Mutating a nanobody against RNA 3'-terminal-phosphate cyclase

The site on this gammaproteobacterial RNA 3'-terminal-phosphate cyclase posed a problem of mixed chemistry. A helix and the neighboring strands presented aliphatic side chains among hydroxyl groups, glutamates and an arginine, so a binder had to cover greasy surface without leaving polar groups buried and unpaired. All structures and effects on binding were computed from a structure prediction model's assessment of the interface, and none was measured.

Target sequence: MSAEKVAHQLASEAKRYLASPAAVGEYLADQLILPLALAGDGSFTVAKTSAHLLTNIAVVEQFLPVRFSCEPLDGGYLIQVRG

Starting nanobody: QVQLQESGGGLVQAGGSLRLSCAASERIFRSYTMGWFRQGPGKEREFAAAIRRRDGRTYYADSVKGRFTISRDNDKNTVYLQMNSLKPDDTAVYYCAATRSDKDPEVRFRVMYRYWGQGTQVTVSS

Folding the sequences together gives this model.
């Protein structure tokens, strides 16, 4: 498989993933906390919580006037923010 | 509809003791891990203690370990926080809370808690 074809396949898979309601990965979840807090509204799902994610939420709530919630779902958690 | 209600707060001298109570609805008490958080002046709400529903395992913040004891009375659907050797830094509004999580580190984080009481003031004077 050529490098060009591999790159196209990866871009297509990323677009499908981002358009789906599927749980986001650990790296993306950590990266989403600050942007969502700045927006003051938003949500995403994760398969598992981690100490890094929960600490990131706690720190952001210290500096921004927003509050996150974390609700268990079948197979994961819904993370929401409201300002 | 009040689902968690704290009581027992008040003014106490440093070195003293106080016992907080949290009456919970039967549904919450039966199904949720119960915990206590506190919010001092100008600070964020912080974890103090939790007790796991299924086996009674307890969790404590380092700042209260050895001085605070969380316990539950299943006949009264009530959770207690016994606070001994109180310090001025323990001055805070204390909140009872409930979560479906039953493991570390989740039980230590405010974001995991669904139900909250109104809070009770504890003031420790020197």
């Amino acid at each position: 498989m050529s490098a060009e074809k591999v790159a196209h396949q990866l871009a297509s898979e990323a677009k499908r993933y981002l358009a789906s309601p599927a749980a986001v990965g650990e790296y993306l979840a950590d990266q989403l906390i600050l942007p969502l807090a700045l927006a003051g509204d938003g949500s995403f799902t994760v398969a598992k919580t981690s100490a890094h994610l929960l600490t990131n939420i706690a720190v952001v709530e210290q500096f921004l006037p927003v509050r996150f919630s974390c609700e268990p779902l079948d197979g994961g958690y819904l993370i929401q923010v409201r300002g | 509809q009040v689902q968690l209600q704290e009581s027992g707060g008040g003014l106490v001298q440093a070195g003293g003791s106080l016992r907080l109570s949290c009456a919970a609805s039967e549904r919450i008490f039966r199904s949720y891990t119960m915990g206590w958080f506190r919010q001092g002046p100008g600070k964020e709400r912080e974890f103090a203690a939790a007790i796991r529903r299924r086996d009674g395992r307890t969790y404590y913040a380092d700042s209260v370990k050895g001085r605070f004891t969380i316990s539950r009375d299943n006949d009264k659907n009530t959770v207690y926080l016994q606070m001994n050797s109180l310090k001025p830094d323990d001055t805070a509004v204390y909140y009872c809370a409930a979560t479906r999580s039953d493991k570390d580190p989740e039980v230590r984080f405010r974001v995991m808690y669904r139900y909250w009481g109104q809070g009770t003031q504890v003031t420790v004077s020197s």

Residues were numbered sequentially along each chain, with no antibody numbering scheme. The nanobody met the target mainly through its CDR3 loop, where all the mutations fell. In its framework, E44 rested against target Q62, and R45 lay near the like charge of target R67. Each mutant was made from the best design so far, called the current lead, which at first was the starting nanobody.

Mutant 1. The binder with M112A was predicted to underperform the current lead by a wide margin. Binder M112 had lain against target T49, L54, C70 and Y77, bridging helix and strands, and with alanine no reliable bound arrangement emerged. A methyl group probably could not fill the space between them. The mutation was dropped.

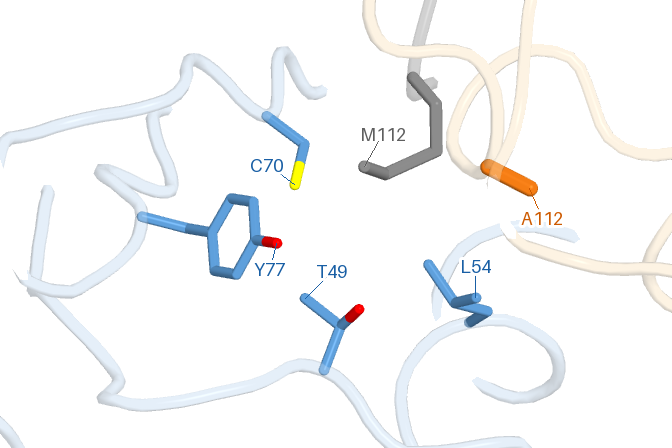
M112A beside target T49, L54, C70 and Y77, with the old side chain in gray, the new one in orange and the target's residues in blue. Dashes in these pictures mark polar contacts in a single prediction; some don't hold up in repeat predictions, and the text doesn't count them.

Mutant 2. In simulations of the complex, the V111M variant was predicted to bind more favorably than the current lead. Valine had touched target I57, F68 and S69. Methionine kept I57, reached L54 and A58 on the helix, and formed a backbone-to-backbone hydrogen bond with target C70, while binder E106 settled against target Y77. The longer, flexible side chain seemed to suit the helix's nonpolar face. This mutant became the current lead.

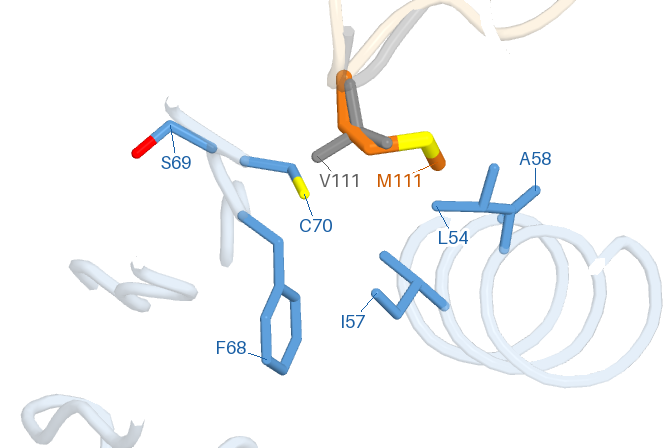
V111M with target L54, I57, A58, F68, S69 and C70.

Mutant 3. Modeling suggested that, upon P105A and M111Q, the binder lost much of its affinity. Proline had rested on target A51, whereas alanine found no lasting contact. Glutamine kept target I57 and the backbone bond to C70, and added a hydrogen bond to E61, but gave up L54 and A58. The new polar bond apparently did not repay the lost nonpolar contact, although the cost could not be divided between the mutations. Neither was kept.

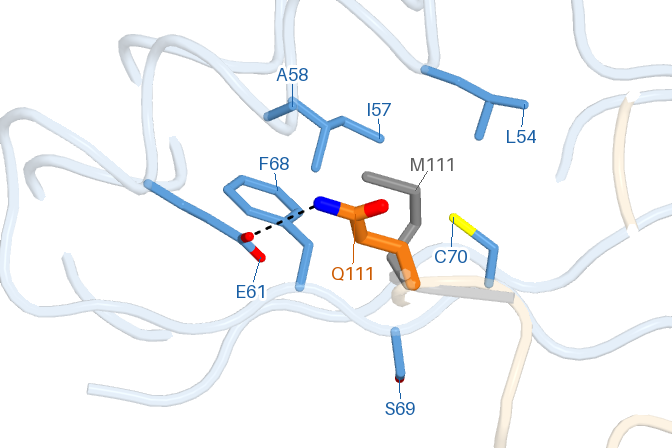
M111Q with target L54, I57, A58, E61 and C70.

Mutant 4. The predicted affinity class for S101T with P105M was improved. Serine had made no stable contact, and threonine only grazed target P72. Methionine spread from proline's foothold on target A51 to S50 and L54, although binder F109 lost touch with target T55. Better coverage of the start of the helix was the likelier source of the gain, but this pair alone could not establish that. Both mutations entered the current lead.

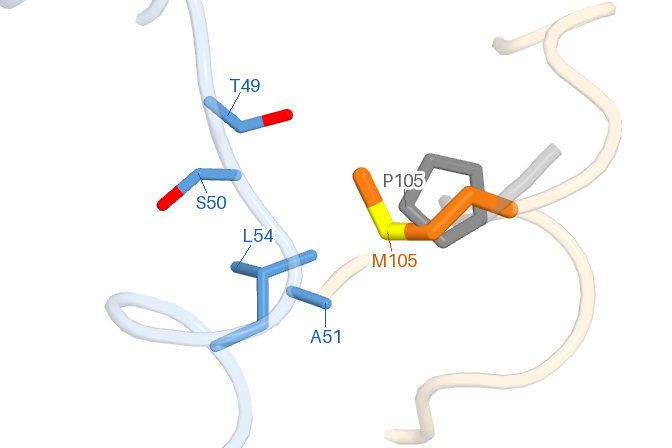
P105M with target T49, S50, A51 and L54.

Mutant 5. The binder carrying T101I and R110I was expected to fall far short of the current lead. No dependable complex was obtained. Binder T101 had only brushed target P72, but R110 had formed a salt bridge with target E61, despite lying near the positive R67. Isoleucine could offer that carboxylate no polar partner, which may have mattered, though the change at 101 could also have contributed. Both were discarded.

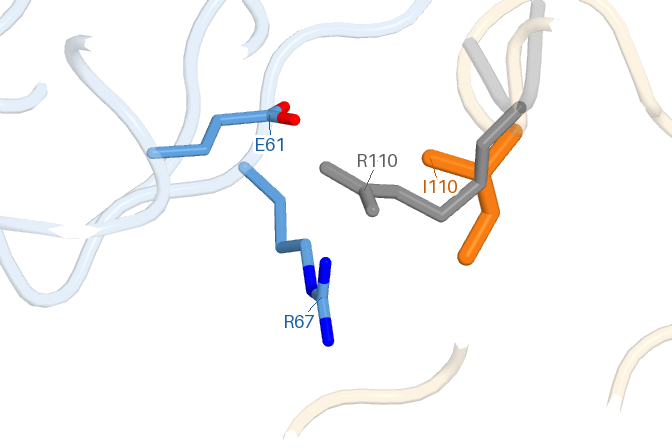
R110I beside target E61 and R67.

Mutant 6. The M105V variant was computed to bind less favorably than the current lead. Valine retained target A51 but lost S50 and L54, and renewed contact between binder F109 and target T55 did not compensate. This single change suggested that position 105 needed more reach than a short, branched side chain provided. Methionine stayed.

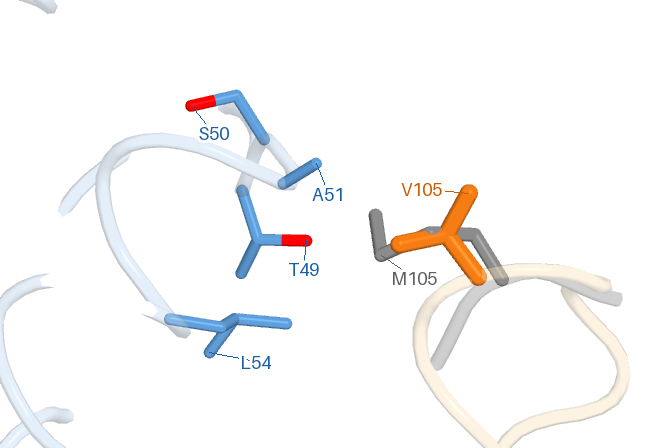
M105V with target S50, A51 and L54.

Mutant 7. Upon M105L, the modeled binder retained about the same affinity. Leucine covered target S50, A51 and L54, just as methionine had. Elsewhere, binder E106 gained contact with target T49, and binder M112 slipped off target L54. Nonpolar reach therefore appeared to matter more at 105 than the sulfur atom did. With no clear gain, the current lead was unchanged.

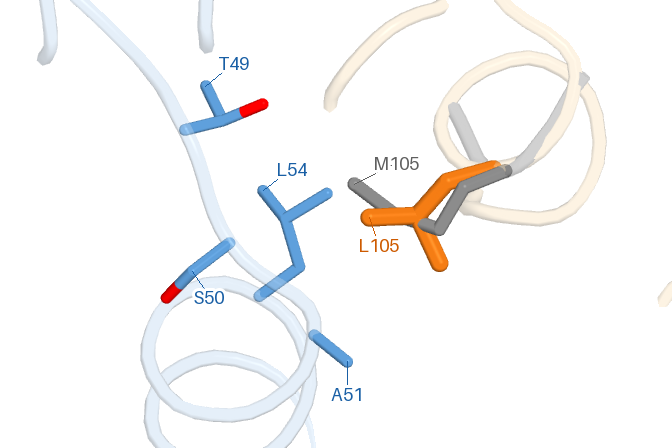
M105L with target S50, A51 and L54.

Mutant 8. For F109Y with M112E, the computed affinity class was severely compromised. Binder F109 had leaned on target L54, and M112 on target L54, C70, P72 and Y77, but the mutant could not be placed with confidence. Putting a carboxylate into that largely nonpolar pocket seemed more disruptive than adding a hydroxyl to a ring, though the two were not separated here. The pair was rejected.

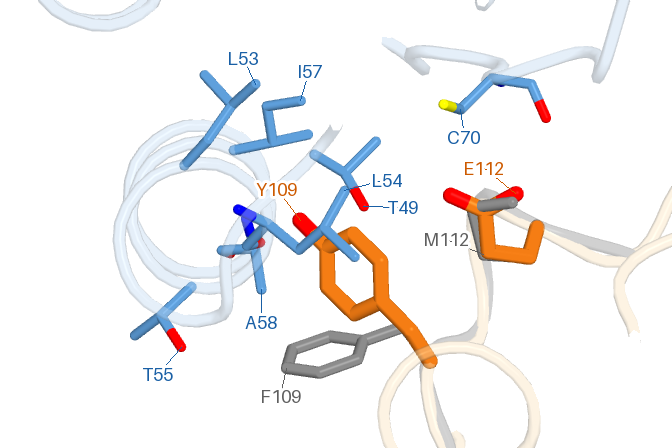
M112E and F109Y laid onto the earlier design's pose, with target T49, L54, T55, I57 and C70.

Mutant 9. With E106K and F109W, the binder was predicted to trail the current lead badly. Binder E106 had hydrogen-bonded to target T49 and Y77, and F109 had covered target L54. The mutant gave no trustworthy binding geometry. Lysine could not accept hydrogen bonds from those hydroxyls, and tryptophan may have crowded the helix, so either could have been responsible. Neither was carried forward.

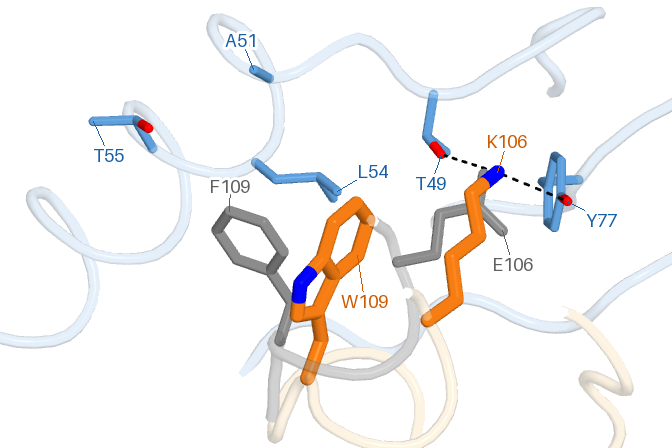
E106K and F109W with target T49, A51, L54, T55 and Y77.

Mutant 10. In simulations, the variant with M112L and R114K was predicted to bind far less favorably than the current lead. The position of the binder became uncertain. Leucine preserved the nonpolar character of M112, which had fitted among target L54, C70, P72 and Y77, and lysine preserved the charge of R114, which had paired with target E71. Side-chain shape thus seemed to matter at one or both positions. Both mutations were set aside.

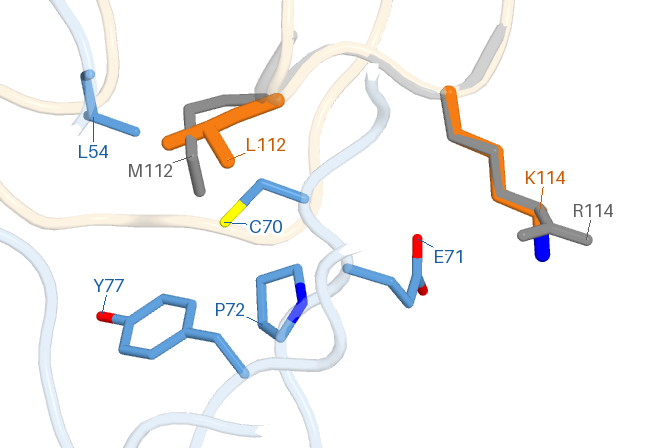
M112L and R114K laid onto the earlier design's pose, with target L54, C70, E71, P72 and Y77.

Mutant 11. Modeling indicated that K103S with M105P cost the binder a great deal of affinity. Serine lost lysine's faint contact with target Y77, and proline held only target A51, giving up S50 and L54. Binder E106 shifted its packing from target Y77 to L54, and binder M112 left target P72. The result agreed with a need for reach at 105, although K103S may have shared the blame. The current lead stood.

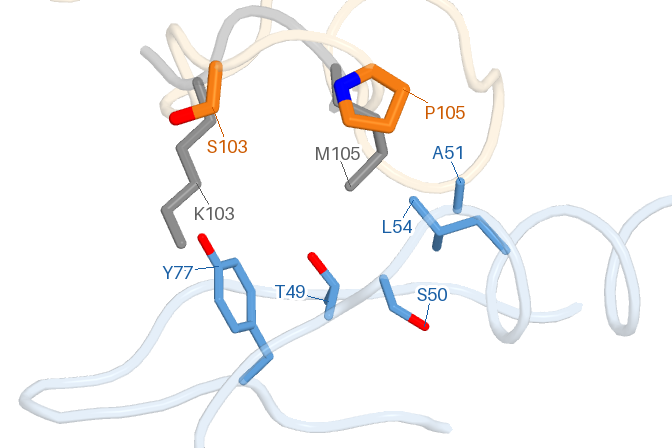
M105P and K103S with target S50, A51, L54 and Y77.

Mutant 12. The affinity class predicted for F109L with R110Y was sharply compromised. No convincing complex was found. The pair removed both the aromatic ring that had lain on target L54 and the salt bridge to target E61. Leucine may have covered the helix poorly, or tyrosine may have been too bulky to sit well beside E61. Neither was retained.

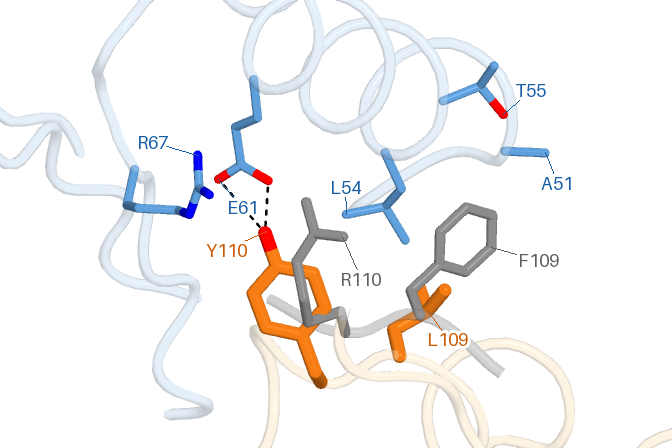
R110Y and F109L with target L54, T55, E61 and R67.

Mutant 13. The binder with F109Y and R110H was predicted to outbind the current lead. Tyrosine kept target L54 and added both packing and a hydrogen bond with T55. Histidine lay against target A58 and replaced the salt bridge to E61 with a hydrogen bond, while the like-charge encounter with target R67 disappeared. Either change could have helped, and the tolerance of tyrosine pointed to M112E as the trouble in mutant 8. This pair joined the current lead.

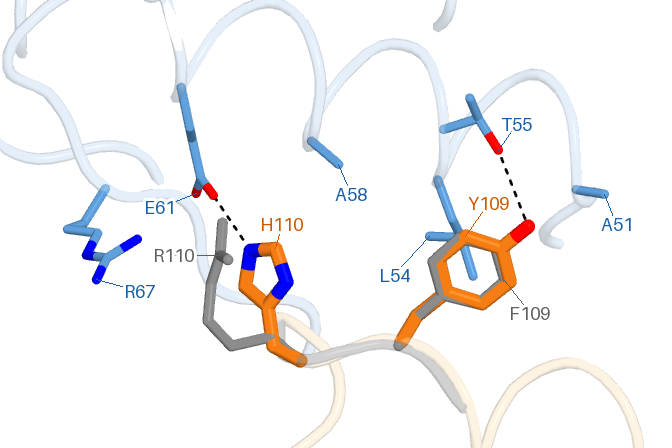
F109Y and R110H with target L54, T55, A58, E61 and R67.

Mutant 14. The variant with K103I and M112I was expected from simulations to bind much less favorably than the current lead. It had no well-defined place on the target. In the current lead, binder K103 hydrogen-bonded to target Y77, and M112 filled the pocket of target L54, C70, P72 and Y77. Isoleucine could not make that bond at 103, and its branching may have fitted poorly at 112. Both changes were abandoned.

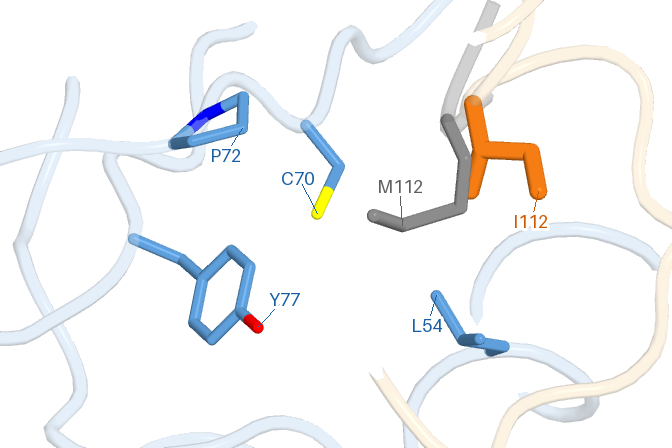
M112I with target L54, C70, P72 and Y77.

Mutant 15. Upon T101M and E106Q, the binder suffered a large loss of modeled affinity. Where threonine had skimmed target P72, methionine lay across C70, E71, P72 and Y77. Binder M112 meanwhile lost target P72 and Y77 and moved toward T49. Glutamine kept the hydrogen bonds to target T49 and Y77, but lacked the charge and the packing on Y77. The two methionines may have competed for one surface, or the neutral hydrogen bonds may have been weaker. The pair was not kept.

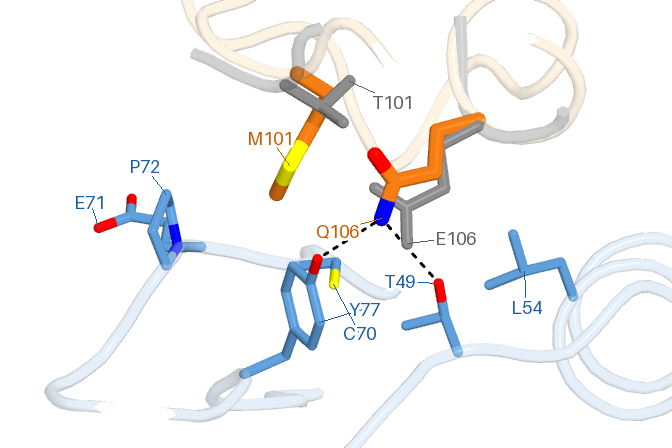
E106Q and T101M with target T49, C70, E71, P72 and Y77.

Mutant 16. Y109E left the computed affinity class heavily compromised. Glutamate still touched target L54 but lost both the packing and the hydrogen bond with T55, and binder M112 also came away from target L54. A charged side chain was probably a poor substitute for a broad ring on this part of the helix. Tyrosine remained.

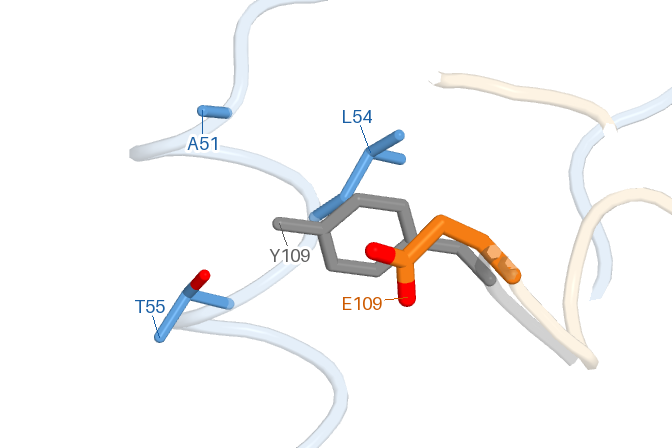
Y109E with target A51, L54 and T55.

Mutant 17. The binder with R100K was predicted to roughly match the current lead. Arginine had formed a salt bridge with target E71 and rested on P72, whereas lysine made only glancing contact with P72. Those interactions apparently contributed little, perhaps because they were exposed to water. Arginine was left in place.

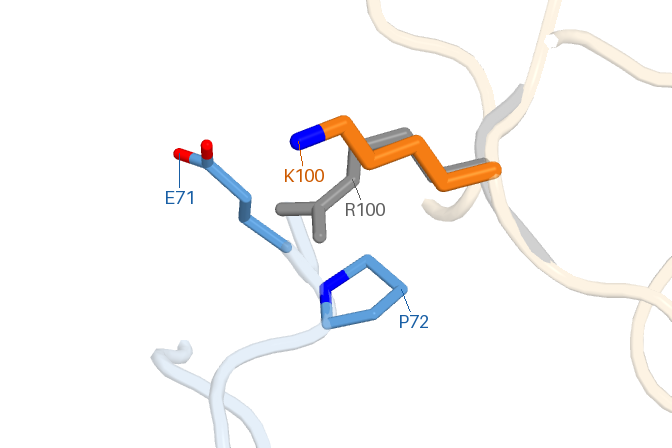
R100K with target E71 and P72.

Mutant 18. In simulations, the variant with R100K and Y109F was computed to bind about as favorably as the current lead. This time lysine kept the salt bridge to target E71, though not the packing on P72. Phenylalanine covered target L54 and T55 without tyrosine's hydrogen bond. Since R100K alone had been neutral, the hydroxyl seemed dispensable, which suggested that R110H had supplied much of the gain in mutant 13. The current lead was retained.

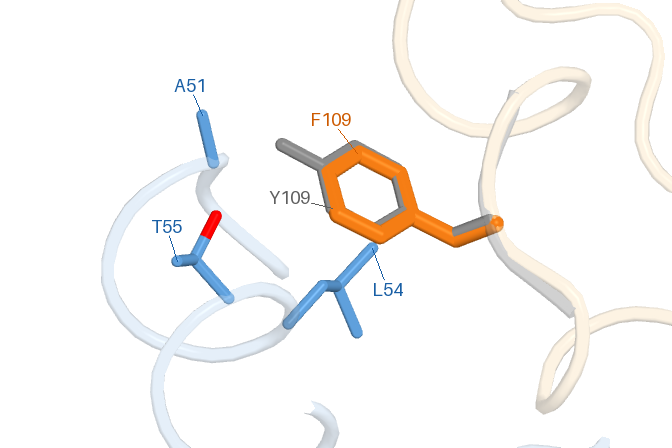
Y109F with target A51, L54 and T55.

Mutant 19. Modeling suggested that M111V stripped the binder of much of its affinity. Valine contacted target I57, F68, S69 and C70 and kept the backbone bond to C70, but lost L54 and A58. Because that bond survived, methionine's advantage probably lay in reaching the helix. The reversion was rejected.

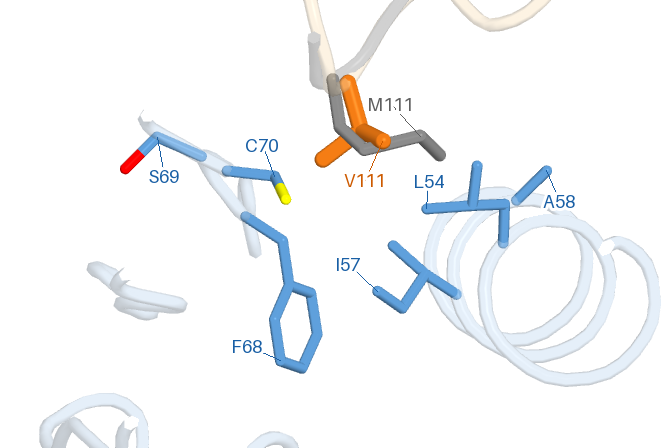
M111V with target L54, I57, A58, F68, S69 and C70.

The best design overall was mutant 13, which carried S101T, P105M, F109Y, R110H and V111M. Its interface was modeled with confidence, and it was predicted to bind far better than the starting nanobody.

Final nanobody: QVQLQESGGGLVQAGGSLRLSCAASERIFRSYTMGWFRQGPGKEREFAAAIRRRDGRTYYADSVKGRFTISRDNDKNTVYLQMNSLKPDDTAVYYCAATRTDKDMEVRYHMMYRYWGQGTQVTVSS

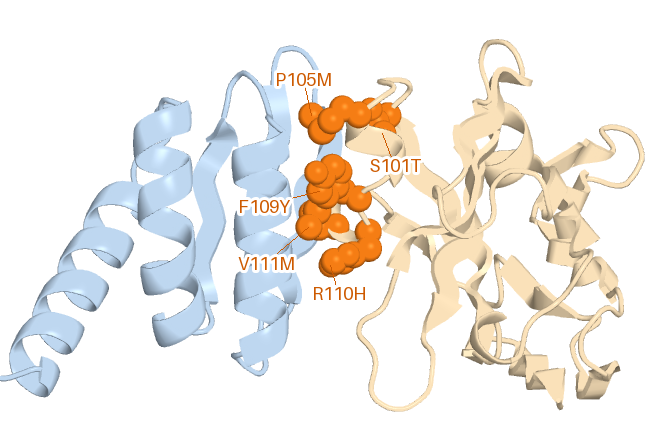
The whole final complex, with the target in pale blue, the binder in pale orange and the side chains that differ from the start as orange spheres.

The predictions favored a binder that surrounded target L54 with nonpolar side chains from positions 105, 109, 111 and 112. They called for methionine or leucine at 105 to reach target S50, A51 and L54, and tyrosine or phenylalanine at 109 to cover L54 and T55. Methionine was preferred at 111, spanning target L54, I57 and A58, and at 112, among target L54, C70, P72 and Y77. Every mutant that replaced M112 fared far worse, though only alanine was tried alone.

Around this core, the predictions favored histidine at 110, which bonded to target E61 without placing a full positive charge beside R67. On evidence from paired mutations only, they also favored keeping binder E106 against target T49 and Y77, and binder K103 against target Y77. Position 100 accepted arginine or lysine. The changes to avoid were short side chains at 105, 111 or 112, glutamate at 109 or 112, and probably a polar residue at 111 or a bulky one at 101 that could crowd binder M112.